The target is a DUF3791 domain-containing protein from Lentisphaerota.

Target sequence: MEKKTESEEKLLFTSFCIEEYKAQHGLTGEDVVKLFEKYGVTDYLMAGFDVLHTLGRKMILADIDKFIETRRRKK

Starting binder sequence: SKEDEKIIKRNRKRVKAKLARAIKERKQAKKEIKENKGDAKKHEKAKLVFKPLTKLIKILKEALKEGTLAALAWALDQAAIIELQVKLAAQ

Predicted starting complex, target first:
């Protein structure tokens, strides 16, 4: 009976966020991966795992949208 | 149609290339699991890389066997997500 490590849980959380964001926005997984890498969302999710993984689905997805929008507004 | 055939050919080539790379990377990860049993951090990192690569290889092989436009497209979509997981695990 093998328990998942925190490192594995963070990776699974990131994959979960990609799949949910994909479904919400009607994008492909490739599109979401490119978007998340472009704006540093993956690193944000990994670093913020302790807090973010406790949020509900709607709150997580809204948080990701806000994270991206904040960074997209640069001149 | 001719357009579908072009896409199938392109995506088949992409899947084959990803499969070859994944096989090579999994072989290296398996070696690292064996060689680093005394280093818990390196051993865990190698296991975190090995498991998603096993899933990726299975998906890519099944897509080549199926060979349809839909199967190849789905496999490339899943590959993008899994390759990101491998990249993160290796950091």
């Amino acid at each position: 009976m093998e328990k998942k490590t925190e490192s594995e849980e963070k990776l699974l959380f990131t994959s979960f966020c990609i799949e949910e964001y994909k479904a919400q926005h009607g994008l492909t997984g490739e599109d979401v991966v490119k978007l998340f890498e472009k704006y540093g969302v993956t690193d944000y999710l990994m670093a913020g795992f302790d807090v973010l993984h406790t949020l509900g689905r709607k709150m997580i997805l809204a948080d990701i949208d806000k994270f991206i929008e904040t960074r997209r507004r640069k001149k | 149609s001719k357009e579908d055939e072009k896409i199938i050919k392109r995506n088949r080539k992409r899947v084959k290339a990803k499969l070859a790379r994944a096989i090579k990377e999994r072989k290296q990860a398996k070696k690292e699991i064996k060689e680093n049993k005394g280093d818990a951090k390196k051993h865990e990192k190698a296991k975190l890389v090995f498991k998603p690569l096993t899933k990726l290889i299975k998906i890519l092989k099944e897509a080549l066997k199926e060979g349809t436009l839909a199967a190849l497209a789905w496999a490339l979509d899943q590959a993008a997500i899994i390759e990101l997981q491998v990249k993160l695990a290796a950091q």

All structures and outcomes described here come from computation, and none has been measured in an experiment.

We begin with L88V, in the binder's third helix, and predicted affinity falls. Leucine lies against the target's L11 and T42; valine keeps both and adds M46. The contacts do not explain the decline, though valine's weaker preference for helices may contribute. The starting design remains the current lead.

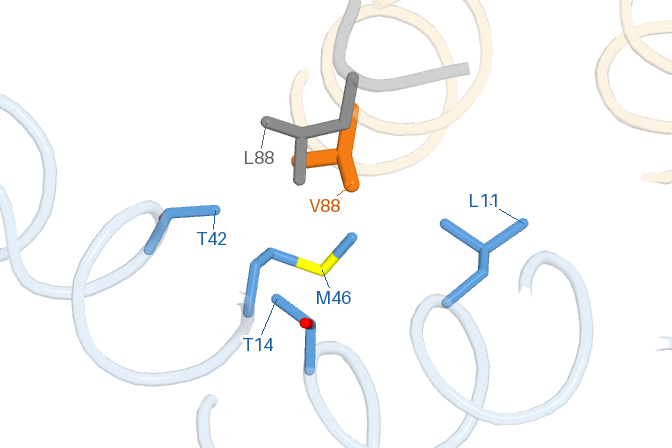
L88V beside the target's L11, T42 and M46, with the old side chain gray, the new one orange and target residues blue. Only one of the repeated predictions is pictured each time, with dashes for its possible hydrogen bonds; a bond that most other predictions lack is treated as absent in the text.

With E44Y, in the binder's second helix, predicted affinity decreases. Glutamate hydrogen-bonds to and rests against T5 in a target loop. Tyrosine does likewise and also engages the target's E8, but the binder's K51 loses its salt bridge to E8. That may be a poor trade, and E44 stays.

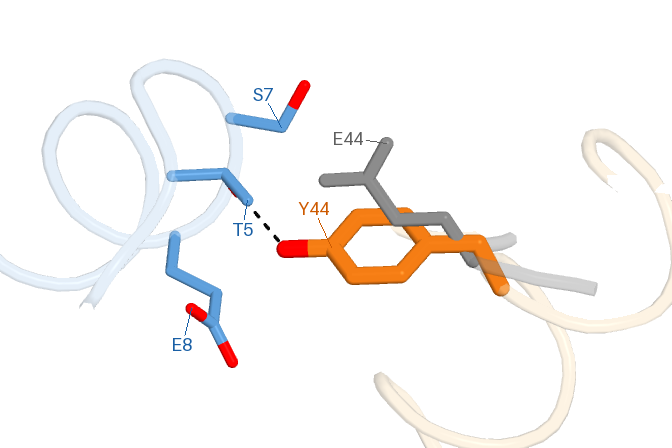
E44Y with the target's T5, S7 and E8.

The swap W74Y, in the third helix, is superior by the score and gives a new current lead. Neither ring makes steady contact with the target, so the interface offers no explanation. The smaller, more polar tyrosine may simply suit the binder's own structure.

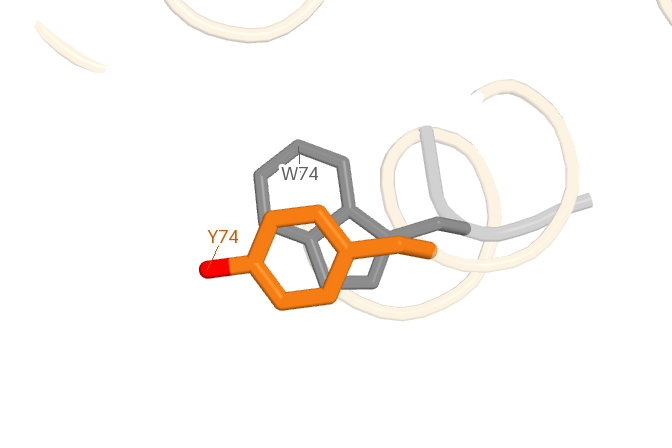
W74Y, with no target residue near enough to draw.

The next mutant combines I81N and A89M, both in the third helix, and predicted affinity falls sharply. In the current lead, I81 sits against the target's I18, E19 and G29, while A89 only grazes its L11. The mutant cannot be placed reliably on the target, so its contacts are unknown. Burying a polar amide or crowding in a methionine could each be costly, and neither swap is kept.

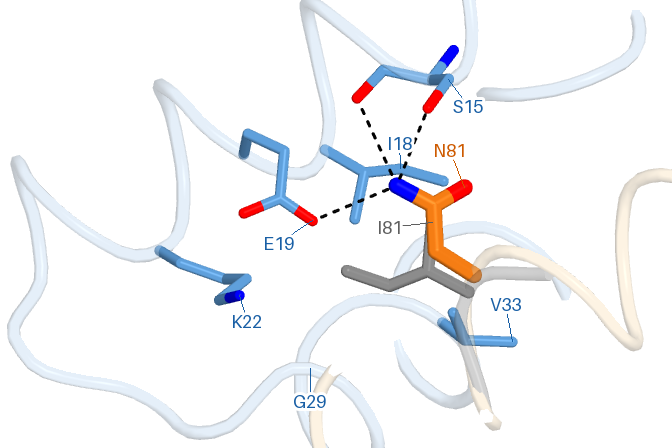
I81N among the target's I18, E19, K22 and G29.

L48F, in the second helix, is inferior by the score. Leucine covers the target's E8 and L11, and phenylalanine extends this to S7. However, the binder's E44 loses both its hydrogen bond and its packing with the target's T5. The rigid ring may fit this surface less comfortably, so leucine stays.

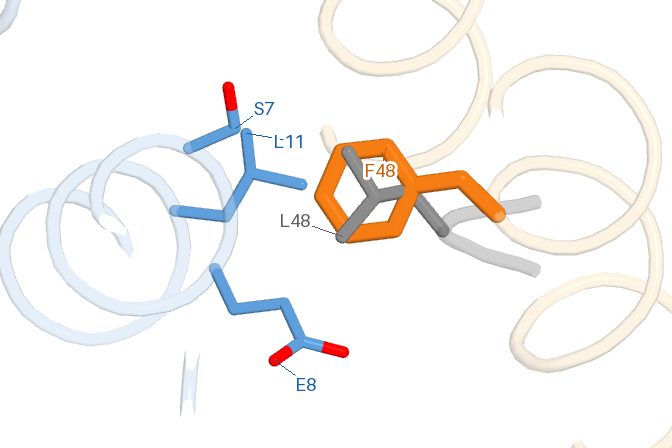
L48F against the target's S7, E8 and L11.

When I81L and L84F are made together, predicted affinity rises. Binder position 81 keeps the target's I18 and G29 and exchanges E19 for K22. At position 84, leucine touches the target's V33 and E37, whereas phenylalanine also reaches I18 and T42, plausibly filling a largely nonpolar patch more fully.

Other contacts shift too: the binder's K47 forms a salt bridge with the target's E2, Q85 replaces Q78 as the binder's hydrogen-bond partner for E19, and the binder's L88 leaves the target's L11. The credit cannot be divided, and both swaps enter the current lead.

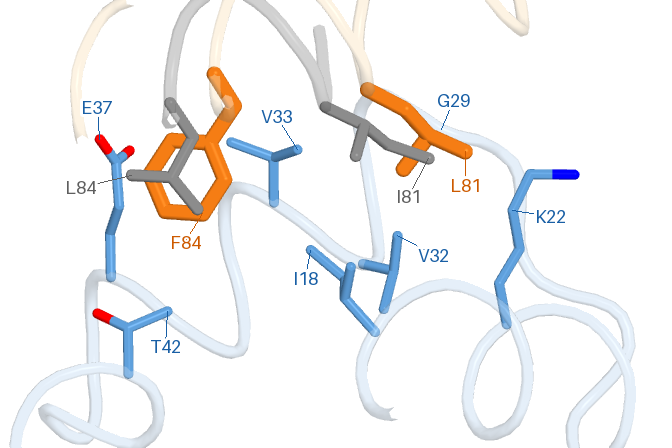
I81L and L84F with the target's I18, K22, G29, V33, E37 and T42.

Pairing Q85S with L88Y makes predicted affinity decrease steeply. In the current lead, Q85 hydrogen-bonds to the target's S15 and E19, and L88 nestles against its T42 and M46. No trustworthy arrangement emerges for the mutant complex. Serine may be too short for those bonds, or tyrosine too bulky for its site; both swaps are dropped.

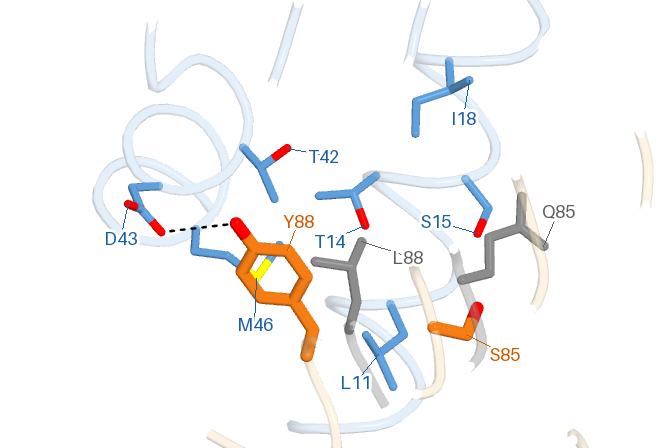
Q85S and L88Y near the target's L11, S15, T42 and M46.

Now take Q78R with L81I: predicted affinity increases. The binder's Q78 has no steady partner at this stage, but arginine forms a salt bridge with the target's E19, which gives up its hydrogen bond to the binder's Q85. The restored isoleucine keeps the target's K22 and G29 and touches E19 in place of I18. The new charge pair is an appealing explanation, although it is not tested alone. This mutant becomes the current lead.

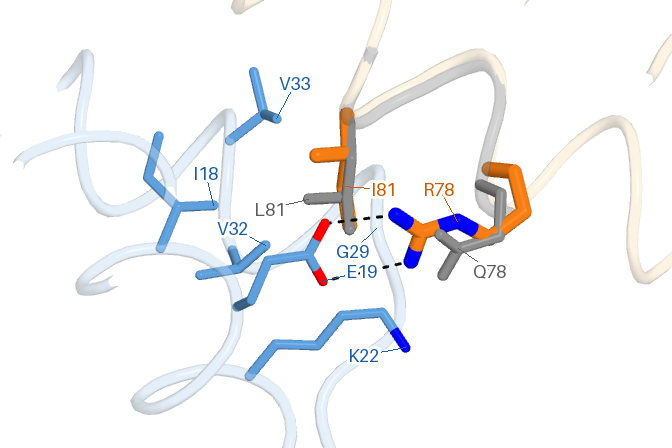
Q78R and L81I beside the target's I18, E19, K22 and G29.

A89I is markedly inferior by the score. Alanine only brushes the target's L11, and isoleucine presses against it. Meanwhile the binder's E44 loses the target's T5, and its Q85 no longer packs against S15. Extra bulk here may lever the binder away from other contacts, so alanine is retained.

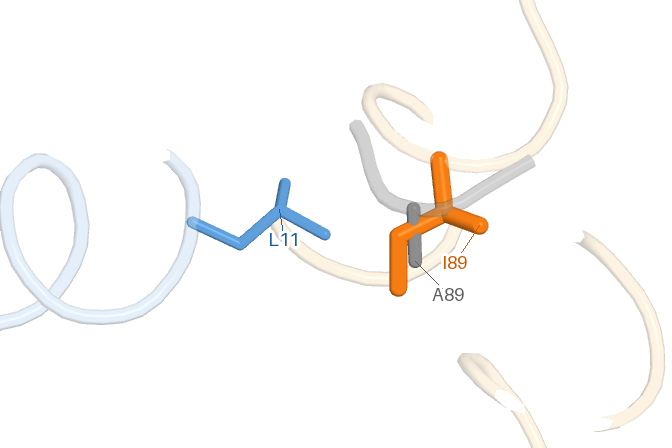
A89I next to the target's L11.

With L88W, predicted affinity falls a long way. Tryptophan keeps leucine's contacts with the target's T42 and M46 and adds L11, but the binder's F84 loses T42 and its I81 shifts from the target's E19 to I18. The large ring may disturb the neighbouring packing, and the swap is discarded.

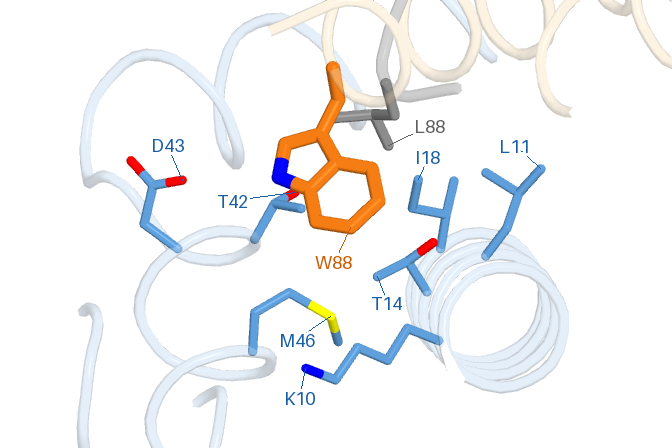
L88W among the target's L11, T42 and M46.

For L88F, predicted affinity decreases greatly. Phenylalanine touches the target's T42 and M46 just as leucine does, and the binder's A89 settles against the target's L11. No lost contact accounts for the result. Together with valine and tryptophan, it suggests that the site is particular about leucine's shape, and L88 stays.

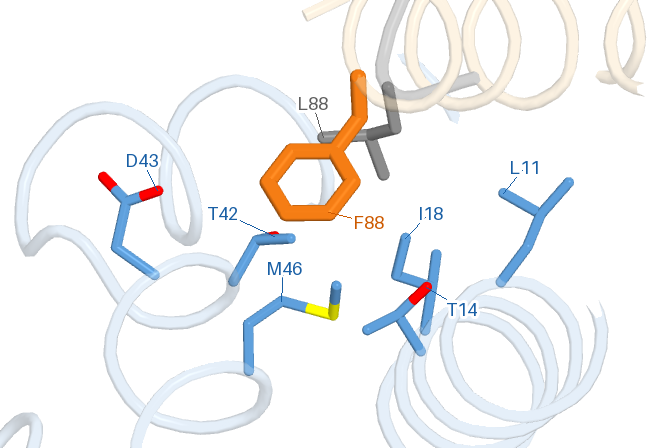
L88F with the target's L11, T42 and M46.

The mutant carrying I81E and F84M is far inferior by the score. Isoleucine lies against the target's E19, K22 and G29; glutamate makes a salt bridge with K22 but brings its negative charge close to E19. Methionine keeps the target's V33, E37 and T42 but loses phenylalanine's contact with I18. Repulsion and thinner packing could both contribute, and neither swap goes forward.

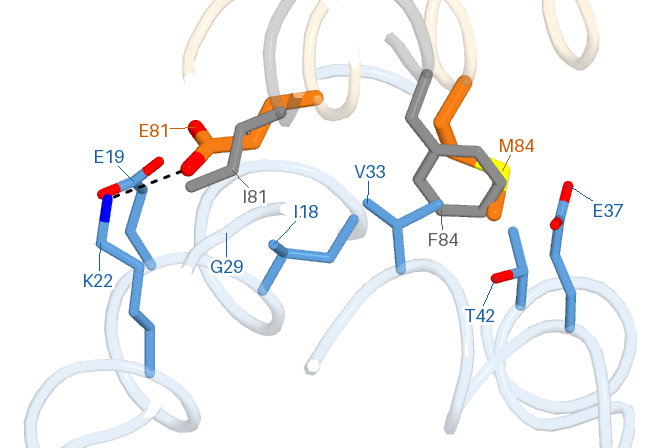
I81E and F84M with the target's I18, E19, K22, V33 and E37.

Combine F84Y with L88F, and predicted affinity falls. Tyrosine preserves phenylalanine's contacts and adds a hydrogen bond to the target's T42. The ring at binder position 88 keeps T42 but exchanges the target's M46 for D43, a less natural neighbour for a nonpolar group. The decline is milder than with L88F alone, so tyrosine may partly compensate, but the current lead is unchanged.

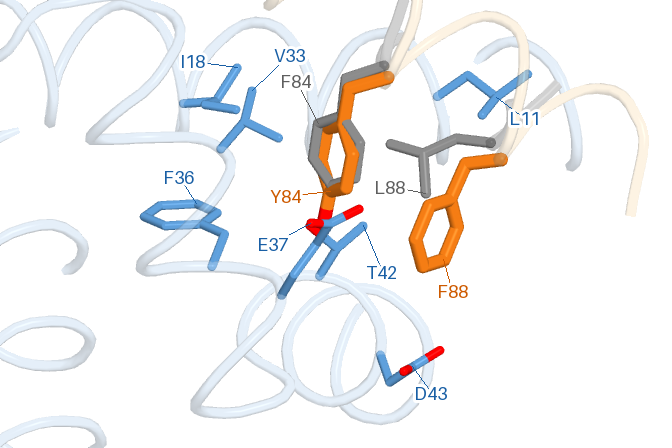
F84Y and L88F near the target's I18, V33, E37, T42 and D43.

L48Y makes predicted affinity decrease. Tyrosine lies against the target's E8 and L11 as leucine does, so the contacts leave the outcome unexplained. Since phenylalanine also fares worse here, an aromatic shape seems less suitable, and L48 is kept.

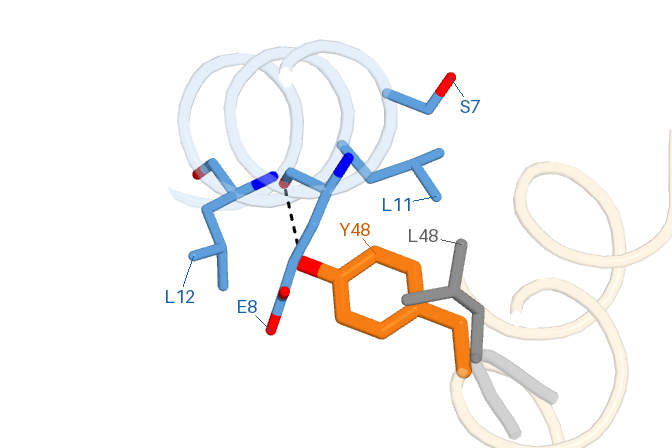
L48Y beside the target's E8 and L11.

With D77E and F84V together, predicted affinity falls steeply. Glutamate preserves aspartate's salt bridge to the target's K22 and its hydrogen bond to the G29 backbone, and also touches T28. Valine holds the target's I18 and V33 but loses E37 and T42. The lost packing is a likely cause, though this pair alone cannot establish it. Both swaps are set aside.

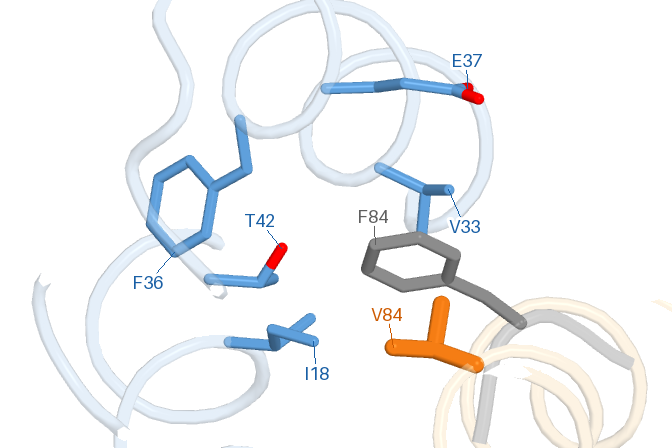
F84V with the target's I18, V33, E37 and T42.

F84V on its own is strongly inferior by the score. Valine again misses the target's E37 and T42, while the binder's I81 slips off the target's E19 and K22. A new salt bridge from the binder's R14 to the target's E30 does not make up the difference. Shrinking this side chain is therefore enough for a large predicted loss without D77E, and F84 stays.

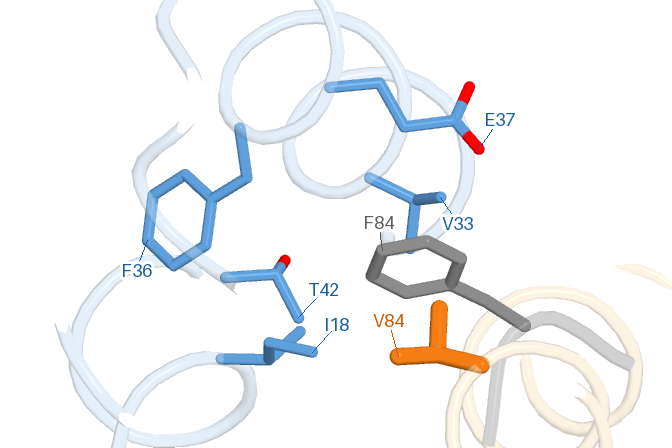
F84V alone, facing the target's I18, V33, E37 and T42.

The best design overall carries W74Y, Q78R and L84F, with position 81 back at isoleucine. Its predicted affinity is far above that of the start, and its interface is modelled with confidence.

Final binder sequence: SKEDEKIIKRNRKRVKAKLARAIKERKQAKKEIKENKGDAKKHEKAKLVFKPLTKLIKILKEALKEGTLAALAYALDRAAIIEFQVKLAAQ

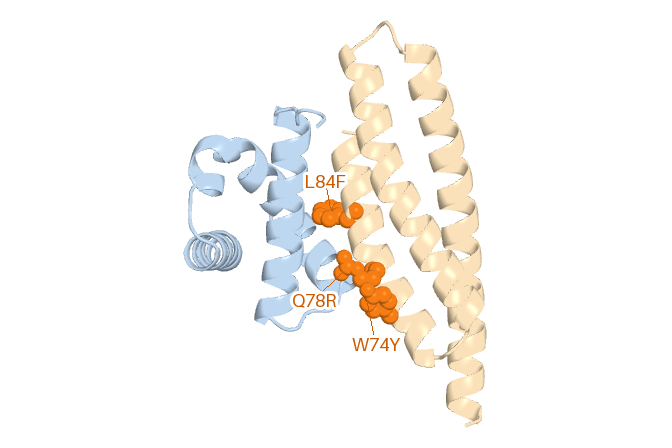
The final complex, with the target pale blue, the binder pale orange and side chains that differ from the start as orange spheres.

For this target, the predictions favor a nonpolar strip along the binder's third helix. It needs an aromatic ring at 84, spanning the target's I18, V33, E37 and T42, an aliphatic side chain at 81, and leucine at 88 against the target's T42 and M46. Alanine at 80 lies against the target's G29, and alanine is also preferred at 89.

Around that strip, the favored design matches polar partners: the binder's D77 with the target's K22 and G29 backbone, R78 with E19, Q85 with S15, and K87 with E37. On the second helix, E44 holds the target's T5 and L48 covers its E8 and L11. Away from the interface, tyrosine is preferred to tryptophan at 74.

The predictions discourage aromatic rings at binder positions 44, 48 and 88, valine at 84 or 88, and added bulk at 89. Polar or acidic residues at 81 also look unfavorable, although they appear only in paired swaps. Several mutants gain contacts yet lose predicted affinity, so the fit of a side chain seems to matter more than how many residues it touches.